# Changes to a minibinder against a VOC family protein

The target is a VOC family protein from Gammaproteobacteria.

Target sequence: MAVKLQKAALDAGIVTIDGERAAHFYGEVLGLPLAGEVRLPDIGLIRRYAAGDSTLRVFVPDTRPQRESSRDGMASQTGIRYLTLTISNLDETVAAVTAAGYKVPVAIRDLRPGVRVAQVEDADGNAIELMQQDS

Starting binder sequence: GLSPEELRELEFNEAVREFARFMRAAKAKGGRAIFDDPEVKRRAAEHMERLSLFLDPQYISLAYNYGKYE

Predicted complex (target, then binder):
Amino acid sequence: MAVKLQKAALDAGIVTIDGERAAHFYGEVLGLPLAGEVRLPDIGLIRRYAAGDSTLRVFVPDTRPQRESSRDGMASQTGIRYLTLTISNLDETVAAVTAAGYKVPVAIRDLRPGVRVAQVEDADGNAIELMQQDS
Amino acid sequence: GLSPEELRELEFNEAVREFARFMRAAKAKGGRAIFDDPEVKRRAAEHMERLSLFLDPQYISLAYNYGKYE
Repeated sequence: MAVKLQKAALDAGIVTIDGERAAHFYGEVLGLPLAGEVRLPDIGLIRRYAAGDSTLRVFVPDTRPQRESSRDGMASQTGIRYLTLTISNLDETVAAVTAAGYKVPVAIRDLRPGVRVAQVEDADGNAIELMQQDS
Repeated sequence: GLSPEELRELEFNEAVREFARFMRAAKAKGGRAIFDDPEVKRRAAEHMERLSLFLDPQYISLAYNYGKYE
């Protein structure tokens, strides 16, 4: 038996203690549209970024989490370890990430003919795969 | 008096604070497992229905699920 999706896209959520750096990375450097923002008193701040039909939710809780995310790379532990954005301006985007001072653990490379990838990290070390499919 | 917009914001903030207070009090009483209790679920649902007057469901879902694990 399989789920019956009402939406043909996954959404993702991240928790961060530095909402301004997350907003800079996702909203300015990657340029994802800010689809909504709400401050929930005593709970935290939620920002929603649109990635096509997907939503990336960034939550800044008022109660500080006990641990910060690992910065040891996506292969260092189990869990959800990366997100992929398939984009048409890979070179420009990686240059912008680099110029803004964020890590690029994997420089642009060919995955297979017509497909190039890179891996970047947000301010918390969350891995974002950037993929370009040339037609 | 307060404008209609200011009254709505006041009501929103109070609804959120009451929900947060409920979640913390419940968790303090019985930890994360307390949220499997049918009466706690019913009370949480009442808070979330009140919040739905102000918020899209996705914000409410995040606040509830995060609050259980916080």

All structures and binding outcomes here are computed predictions, not measurements.

## Mutant 1: F12→H/L55→V/Y59→F

The predicted annotation for F12→H/L55→V/Y59→F is strongly affinity-reducing. In the starting binder, F12 in helix 1 and loop residue L55 rest against target L40, while Y59 in helix 4 meets target V38, I46 and R48. Smaller side chains may cover this largely nonpolar patch less well, but the mutant cannot be placed reliably. The starting sequence remains the working design.

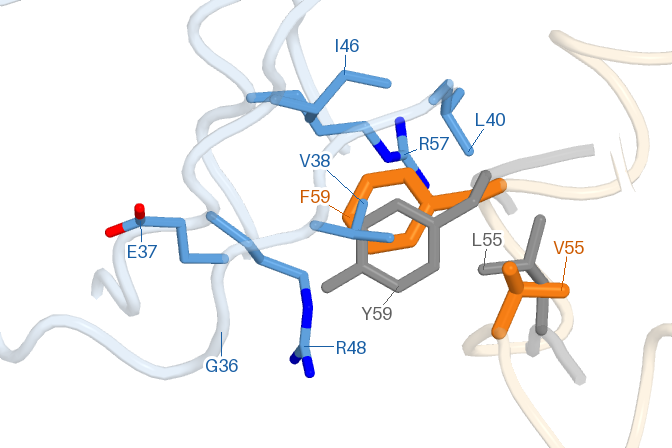
Binder changes Y59→F and L55→V, with old side chains in gray, new ones in orange, and target residues including V38, L40, I46 and R48 in blue. Dashes in these pictures mark polar contacts in a single prediction; the text counts only contacts that most of the models share.

## Mutant 2: F12→K/E46→K/Q58→E

When F12→K/E46→K/Q58→E is modeled, the complex is greatly destabilized. Binder F12 ordinarily contacts target L40, and binder Q58 in helix 4 hydrogen-bonds to target R48. Binder E46, in helix 3, has no lasting contact. All three changes alter charge, and without a dependable bound structure their effects cannot be separated. None is kept.

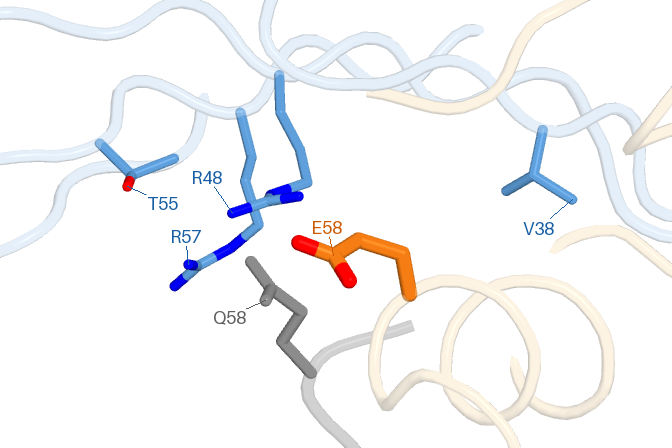
Binder Q58→E, overlaid on the working design's pose, near target V38, R48 and R57.

## Mutant 3: E46→K/S52→A/Q58→E

Compared with the working design, the binder carrying E46→K/S52→A/Q58→E shows a large loss of predicted affinity and is dropped. Binder E46 and S52, in helix 3, do not steadily touch the target, so suspicion falls on replacing Q58. Yet glutamate could in principle pair with target R48, and no trustworthy pose emerges to explain the loss.

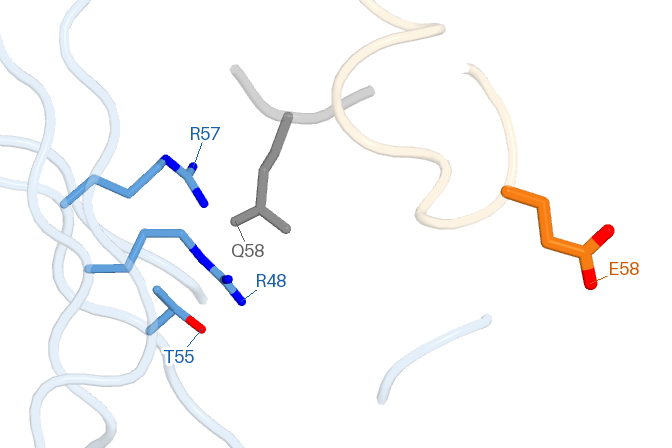
Binder Q58→E, superimposed on the working design's pose, beside target R48, T55 and R57.

## Mutant 4: F12→L/Q58→S/E70→T

The entry for F12→L/Q58→S/E70→T reads highly unfavorable for predicted binding. Binder F12, Q58 and the terminal E70 reach target L40, R48 and T63 respectively, the last two through hydrogen bonds. The shorter replacements may fail to span those gaps, although their placement is uncertain. The working design stands.

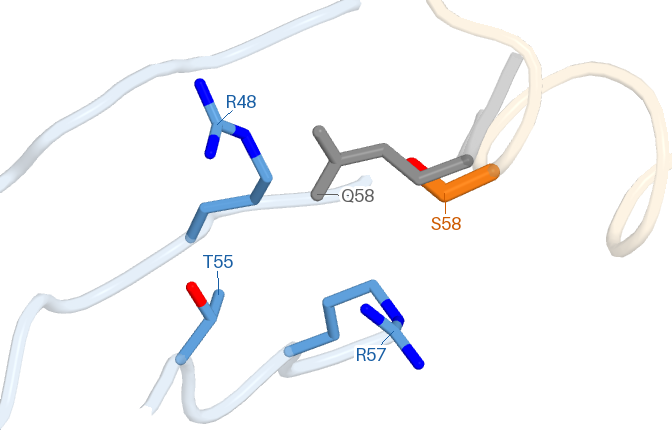
Binder Q58→S with target R48, T55 and R57.

## Mutant 5: R24→M/L55→E/Y59→F

Once R24→M/L55→E/Y59→F is made, the modeled interaction is severely undermined, and the set is discarded. Methionine cannot reproduce the hydrogen bond from binder R24, in helix 1, to the backbone of target D42. Glutamate would bring charge beside target L40, and binder position 59 loses its hydroxyl. Any of these could matter, but no clear binding mode is found.

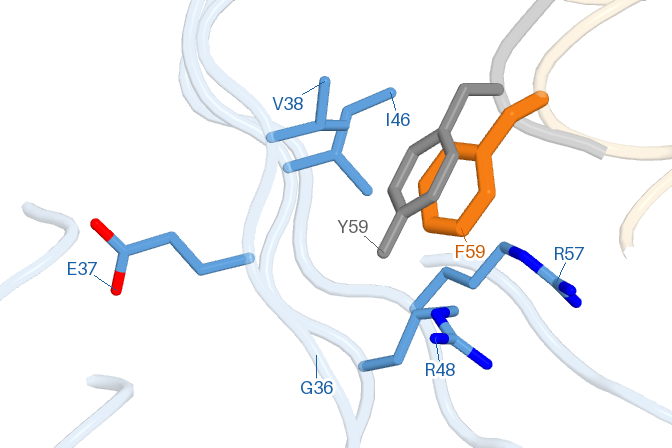
Binder Y59→F among target V38, I46, R48 and R57.

## Mutant 6: F19→P/R24→K/E70→N

The F19→P/R24→K/E70→N mutant falls far below the working design in predicted binding and is not kept. The original binder residues contact target I43, D42 and T63 respectively, while the new contacts are unresolved. Proline lacks the backbone NH that a helix uses for hydrogen bonding, so distortion of helix 1 is a plausible contributor.

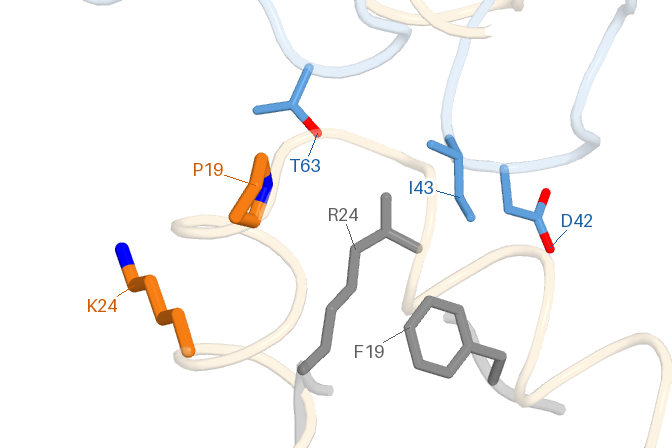
Binder R24→K and F19→P, overlaid on the working design's pose, with target D42, I43 and T63.

## Mutant 7: R17→E/Q58→V/L62→P

R17→E/Q58→V/L62→P is annotated as sharply reducing predicted affinity. The set reverses the charge of binder R17 beside target P41 and D42, removes the group that bonds to target R48, and puts proline where binder L62 meets target I46 and F59. Repulsion or a disrupted helix 4 could explain why no convincing complex appears. The working design is unchanged.

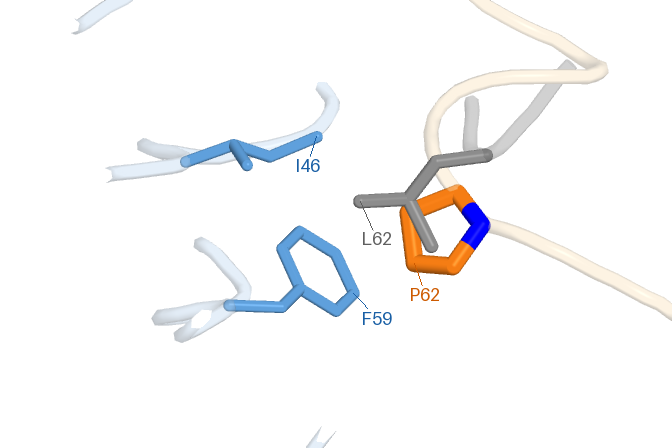
Binder L62→P next to target I46 and F59.

## Mutant 8: R17→N/F19→M/Q58→E

Modeling R17→N/F19→M/Q58→E gives a much less stable complex. Binder R17 and F19 normally lie along target P41 to I43, and the mutant's own contacts cannot be assigned. Every mutant containing Q58→E has now fared badly, but always with other changes, so the blame is unproven. This set is also dropped.

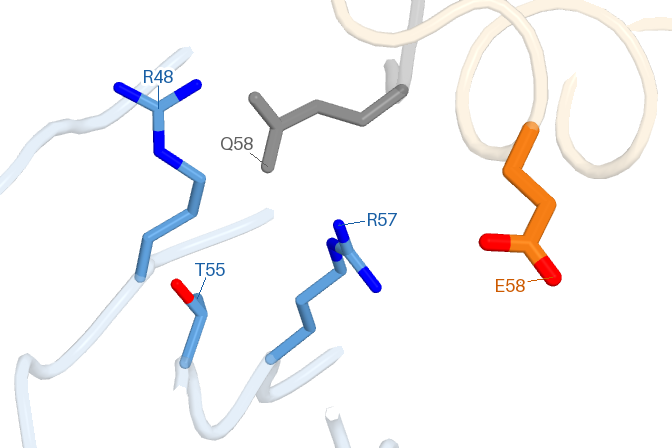
Binder Q58→E alongside target R48, T55 and R57.

## Mutant 9: F19→M/Q58→Y/Y66→M

Relative to the working design, F19→M/Q58→Y/Y66→M brings a steep loss of computed affinity and is set aside. Binder Y66, in helix 4, lies against target V15, F59 and P61, a surface that may suit a ring better than flexible methionine. The binder's partners for target I43 and R48 change too, and the pose is too uncertain to test that idea.

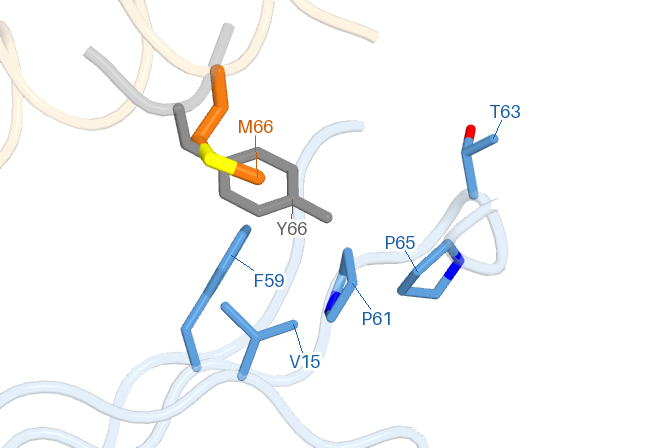
Binder Y66→M with target V15, F59 and P61.

## Mutant 10: R24→H/Y59→N/L62→V

The computed effect of R24→H/Y59→N/L62→V is very unfavorable for binding. Binder Y59 and L62 both touch target I46, and both shrink, while histidine may not reach the backbone of target D42 as arginine does. With no credible bound arrangement, the cause stays open. Nothing is carried forward.

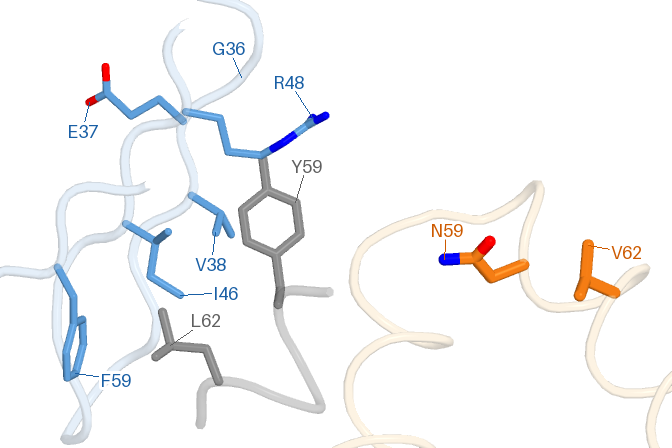
Binder Y59→N and L62→V, placed on the working design's pose, near target V38, I46, R48 and F59.

## Mutant 11: F12→K/V16→S/Y59→D

Once F12→K/V16→S/Y59→D is made, the predicted interaction is greatly strengthened. Binder K12 keeps the contact with target L40, adds V38, and hydrogen-bonds to the backbone of target R39. In helix 1, binder V16 touched target L40, P41 and I43; serine retains L40 and bonds to the P41 backbone. Binder D59 gives up target V38 but stays against I46 and forms salt bridges with R48 and R57.

Elsewhere, binder D56 pairs with target R57, and binder A20 and L55 gain target D42 and V38 respectively. Binder F19 loses target I43, and binder E70 loses its hold on target T63. The likely benefit comes from matching exposed backbone and arginines with polar partners, though no change is isolated. All three enter the working design.

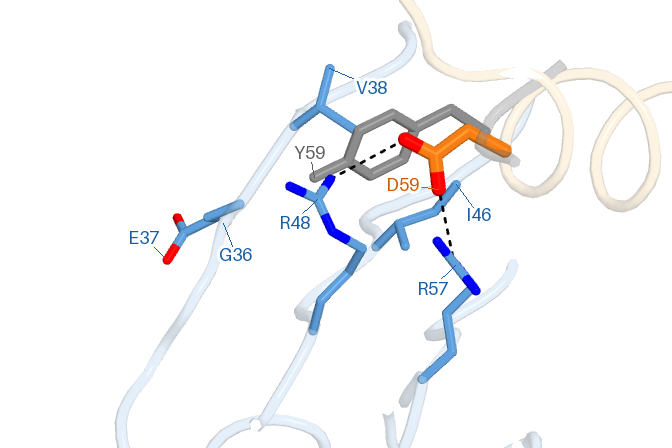
Binder Y59→D among target V38, I46, R48 and R57.

## Mutant 12: A20→H/R24→H/A63→Y

In predicted binding, A20→H/R24→H/A63→Y underperforms the new working design by a wide margin and is rejected. Binder H20 in helix 1 adds target I43, binder Y63 in helix 4 adds target L40, and binder E70 regains its bond to target T63. However, binder positions 16 and 24 lose their hydrogen bonds to the target backbone. Bulk in place of the alanines may keep the target's P41–D42 loop from seating well.

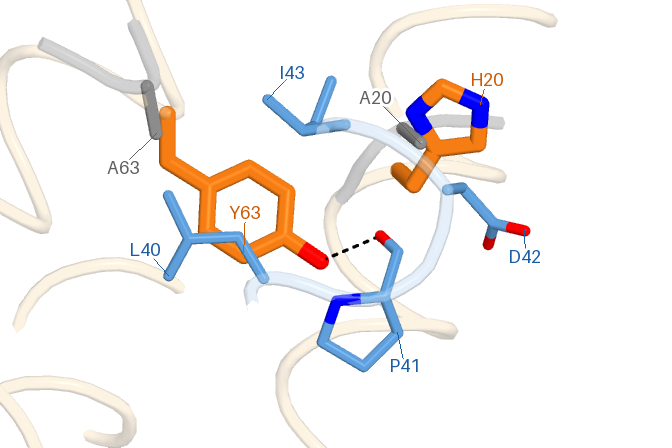
Binder A63→Y and A20→H around target L40, P41, D42 and I43.

## Mutant 13: K12→M/Y66→W/E70→Y

The prediction marks K12→M/Y66→W/E70→Y as strongly affinity-reducing. Binder M12 keeps only target V38, losing L40 and the R39 backbone bond. Binder W66 covers the same residues as tyrosine, and Y70 finds no stable partner. Binder S16 and R24 also lose their backbone bonds, which a salt bridge from R24 to target D42 and added contact with target P41 and I43 apparently cannot offset. The working design stays.

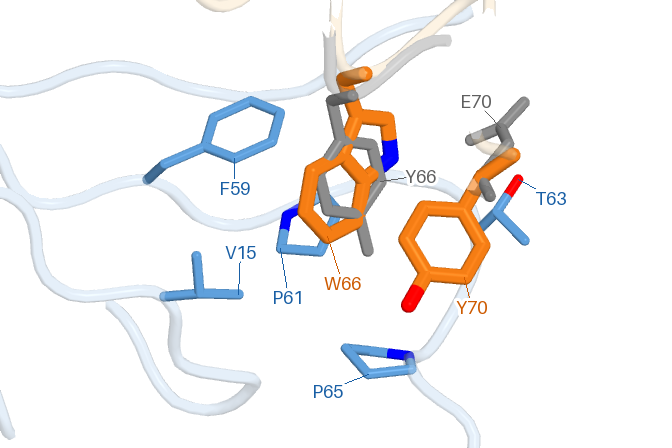
Binder Y66→W and E70→Y with target V15, F59, P61 and T63.

## Mutant 14: K12→L/R17→N/D59→M

When K12→L/R17→N/D59→M is modeled, the complex is heavily destabilized, so the set is dropped. Leucine's side chain cannot bond to the target R39 backbone, methionine cannot form salt bridges with target R48 and R57, and binder position 17 shortens beside target P41. Lost polar pairing is a reasonable inference, though the mutant has no reliable placement.

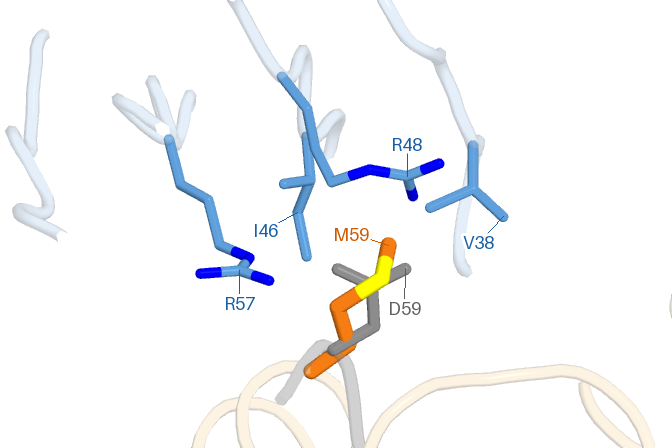
Binder D59→M near target V38, I46, R48 and R57.

## Mutant 15: K12→L/R24→A/Y66→I

Against the working design, the binder carrying K12→L/R24→A/Y66→I shows a large drop in expected affinity. Binder L12 only grazes target V38 to L40, and binder A24 loses the bond to target D42. Binder I66 retains target F59 but not V15 or P61. The interface thins at three sites, which may share the cost, and no change is retained.

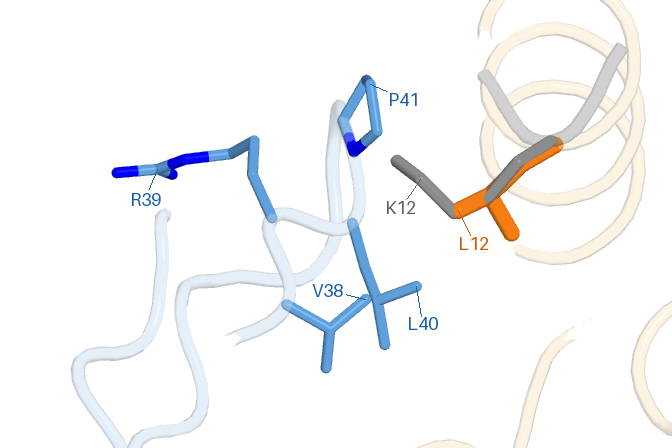
Binder K12→L beside target V38, R39, L40 and P41.

## Mutant 16: E11→L/Y66→W/G67→L

The entry for E11→L/Y66→W/G67→L reads favorable for predicted binding. Binder W66 keeps target V15, F59 and P61 and extends to P65. Next to it in helix 4, L67 reaches target I43, where glycine had no steady contact, and binder E70 again bonds to target T63. Binder position 11, in helix 1, stays off the interface.

Wider nonpolar coverage and leucine's greater helix preference over glycine may both help. Tryptophan also appears in mutant 13, so it does not guarantee a gain. All three changes are kept.

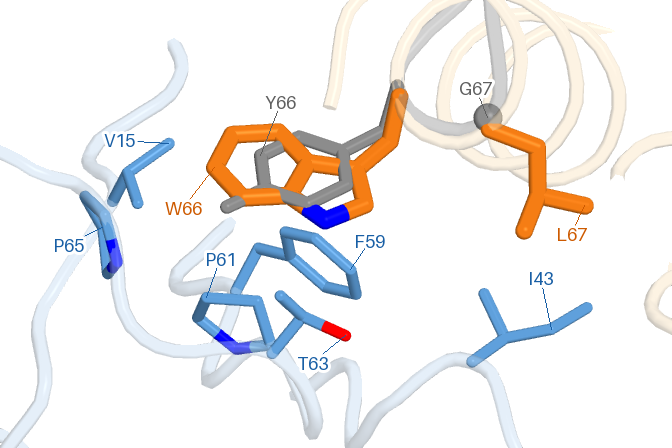
Binder Y66→W and G67→L with target V15, I43, F59, P61 and P65.

## The resulting design

Mutant 16 is the best overall, carrying E11→L/F12→K/V16→S/Y59→D/Y66→W/G67→L, and is predicted to bind far better than the start.

Final sequence: GLSPEELRELLKNEASREFARFMRAAKAKGGRAIFDDPEVKRRAAEHMERLSLFLDPQDISLAYNWLKYE

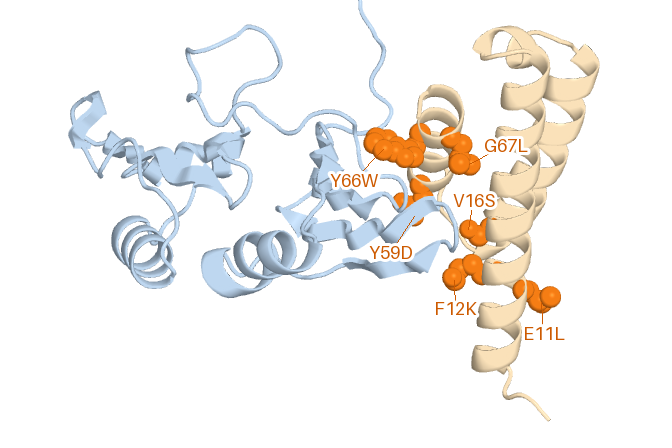
The whole final complex, with the target pale blue, the binder pale orange, and side chains that differ from the start as orange spheres.

## What the target wants

Because every change comes in a group, preferences at single positions are inferences. Along helix 1, the predictions favor hydrogen-bond donors: binder K12, S16 and R24 engage the backbone of target R39, P41 and D42. Near the target's arginines they favor acids at binder positions 56 and 59. Both pair with target R57 in the final complex, where the earlier bridge to target R48 is absent and the binder's neutral Q58 bonds to target D11 and R57.

The nonpolar surface is best matched by binder L55 on target V38 and L40, binder L62 on target I46 and F59, and binder A63 and L67 on target I43. A large aromatic at binder position 66 spans target V15, F59, P61 and P65.

The predictions disfavor sets that put proline in the contacting helices, enlarge binder A20 and A63, replace binder R24 or Q58, or exchange binder K12 or D59 for nonpolar residues. They favor added hydrophobic contact when the hydrogen bonds to the target backbone survive.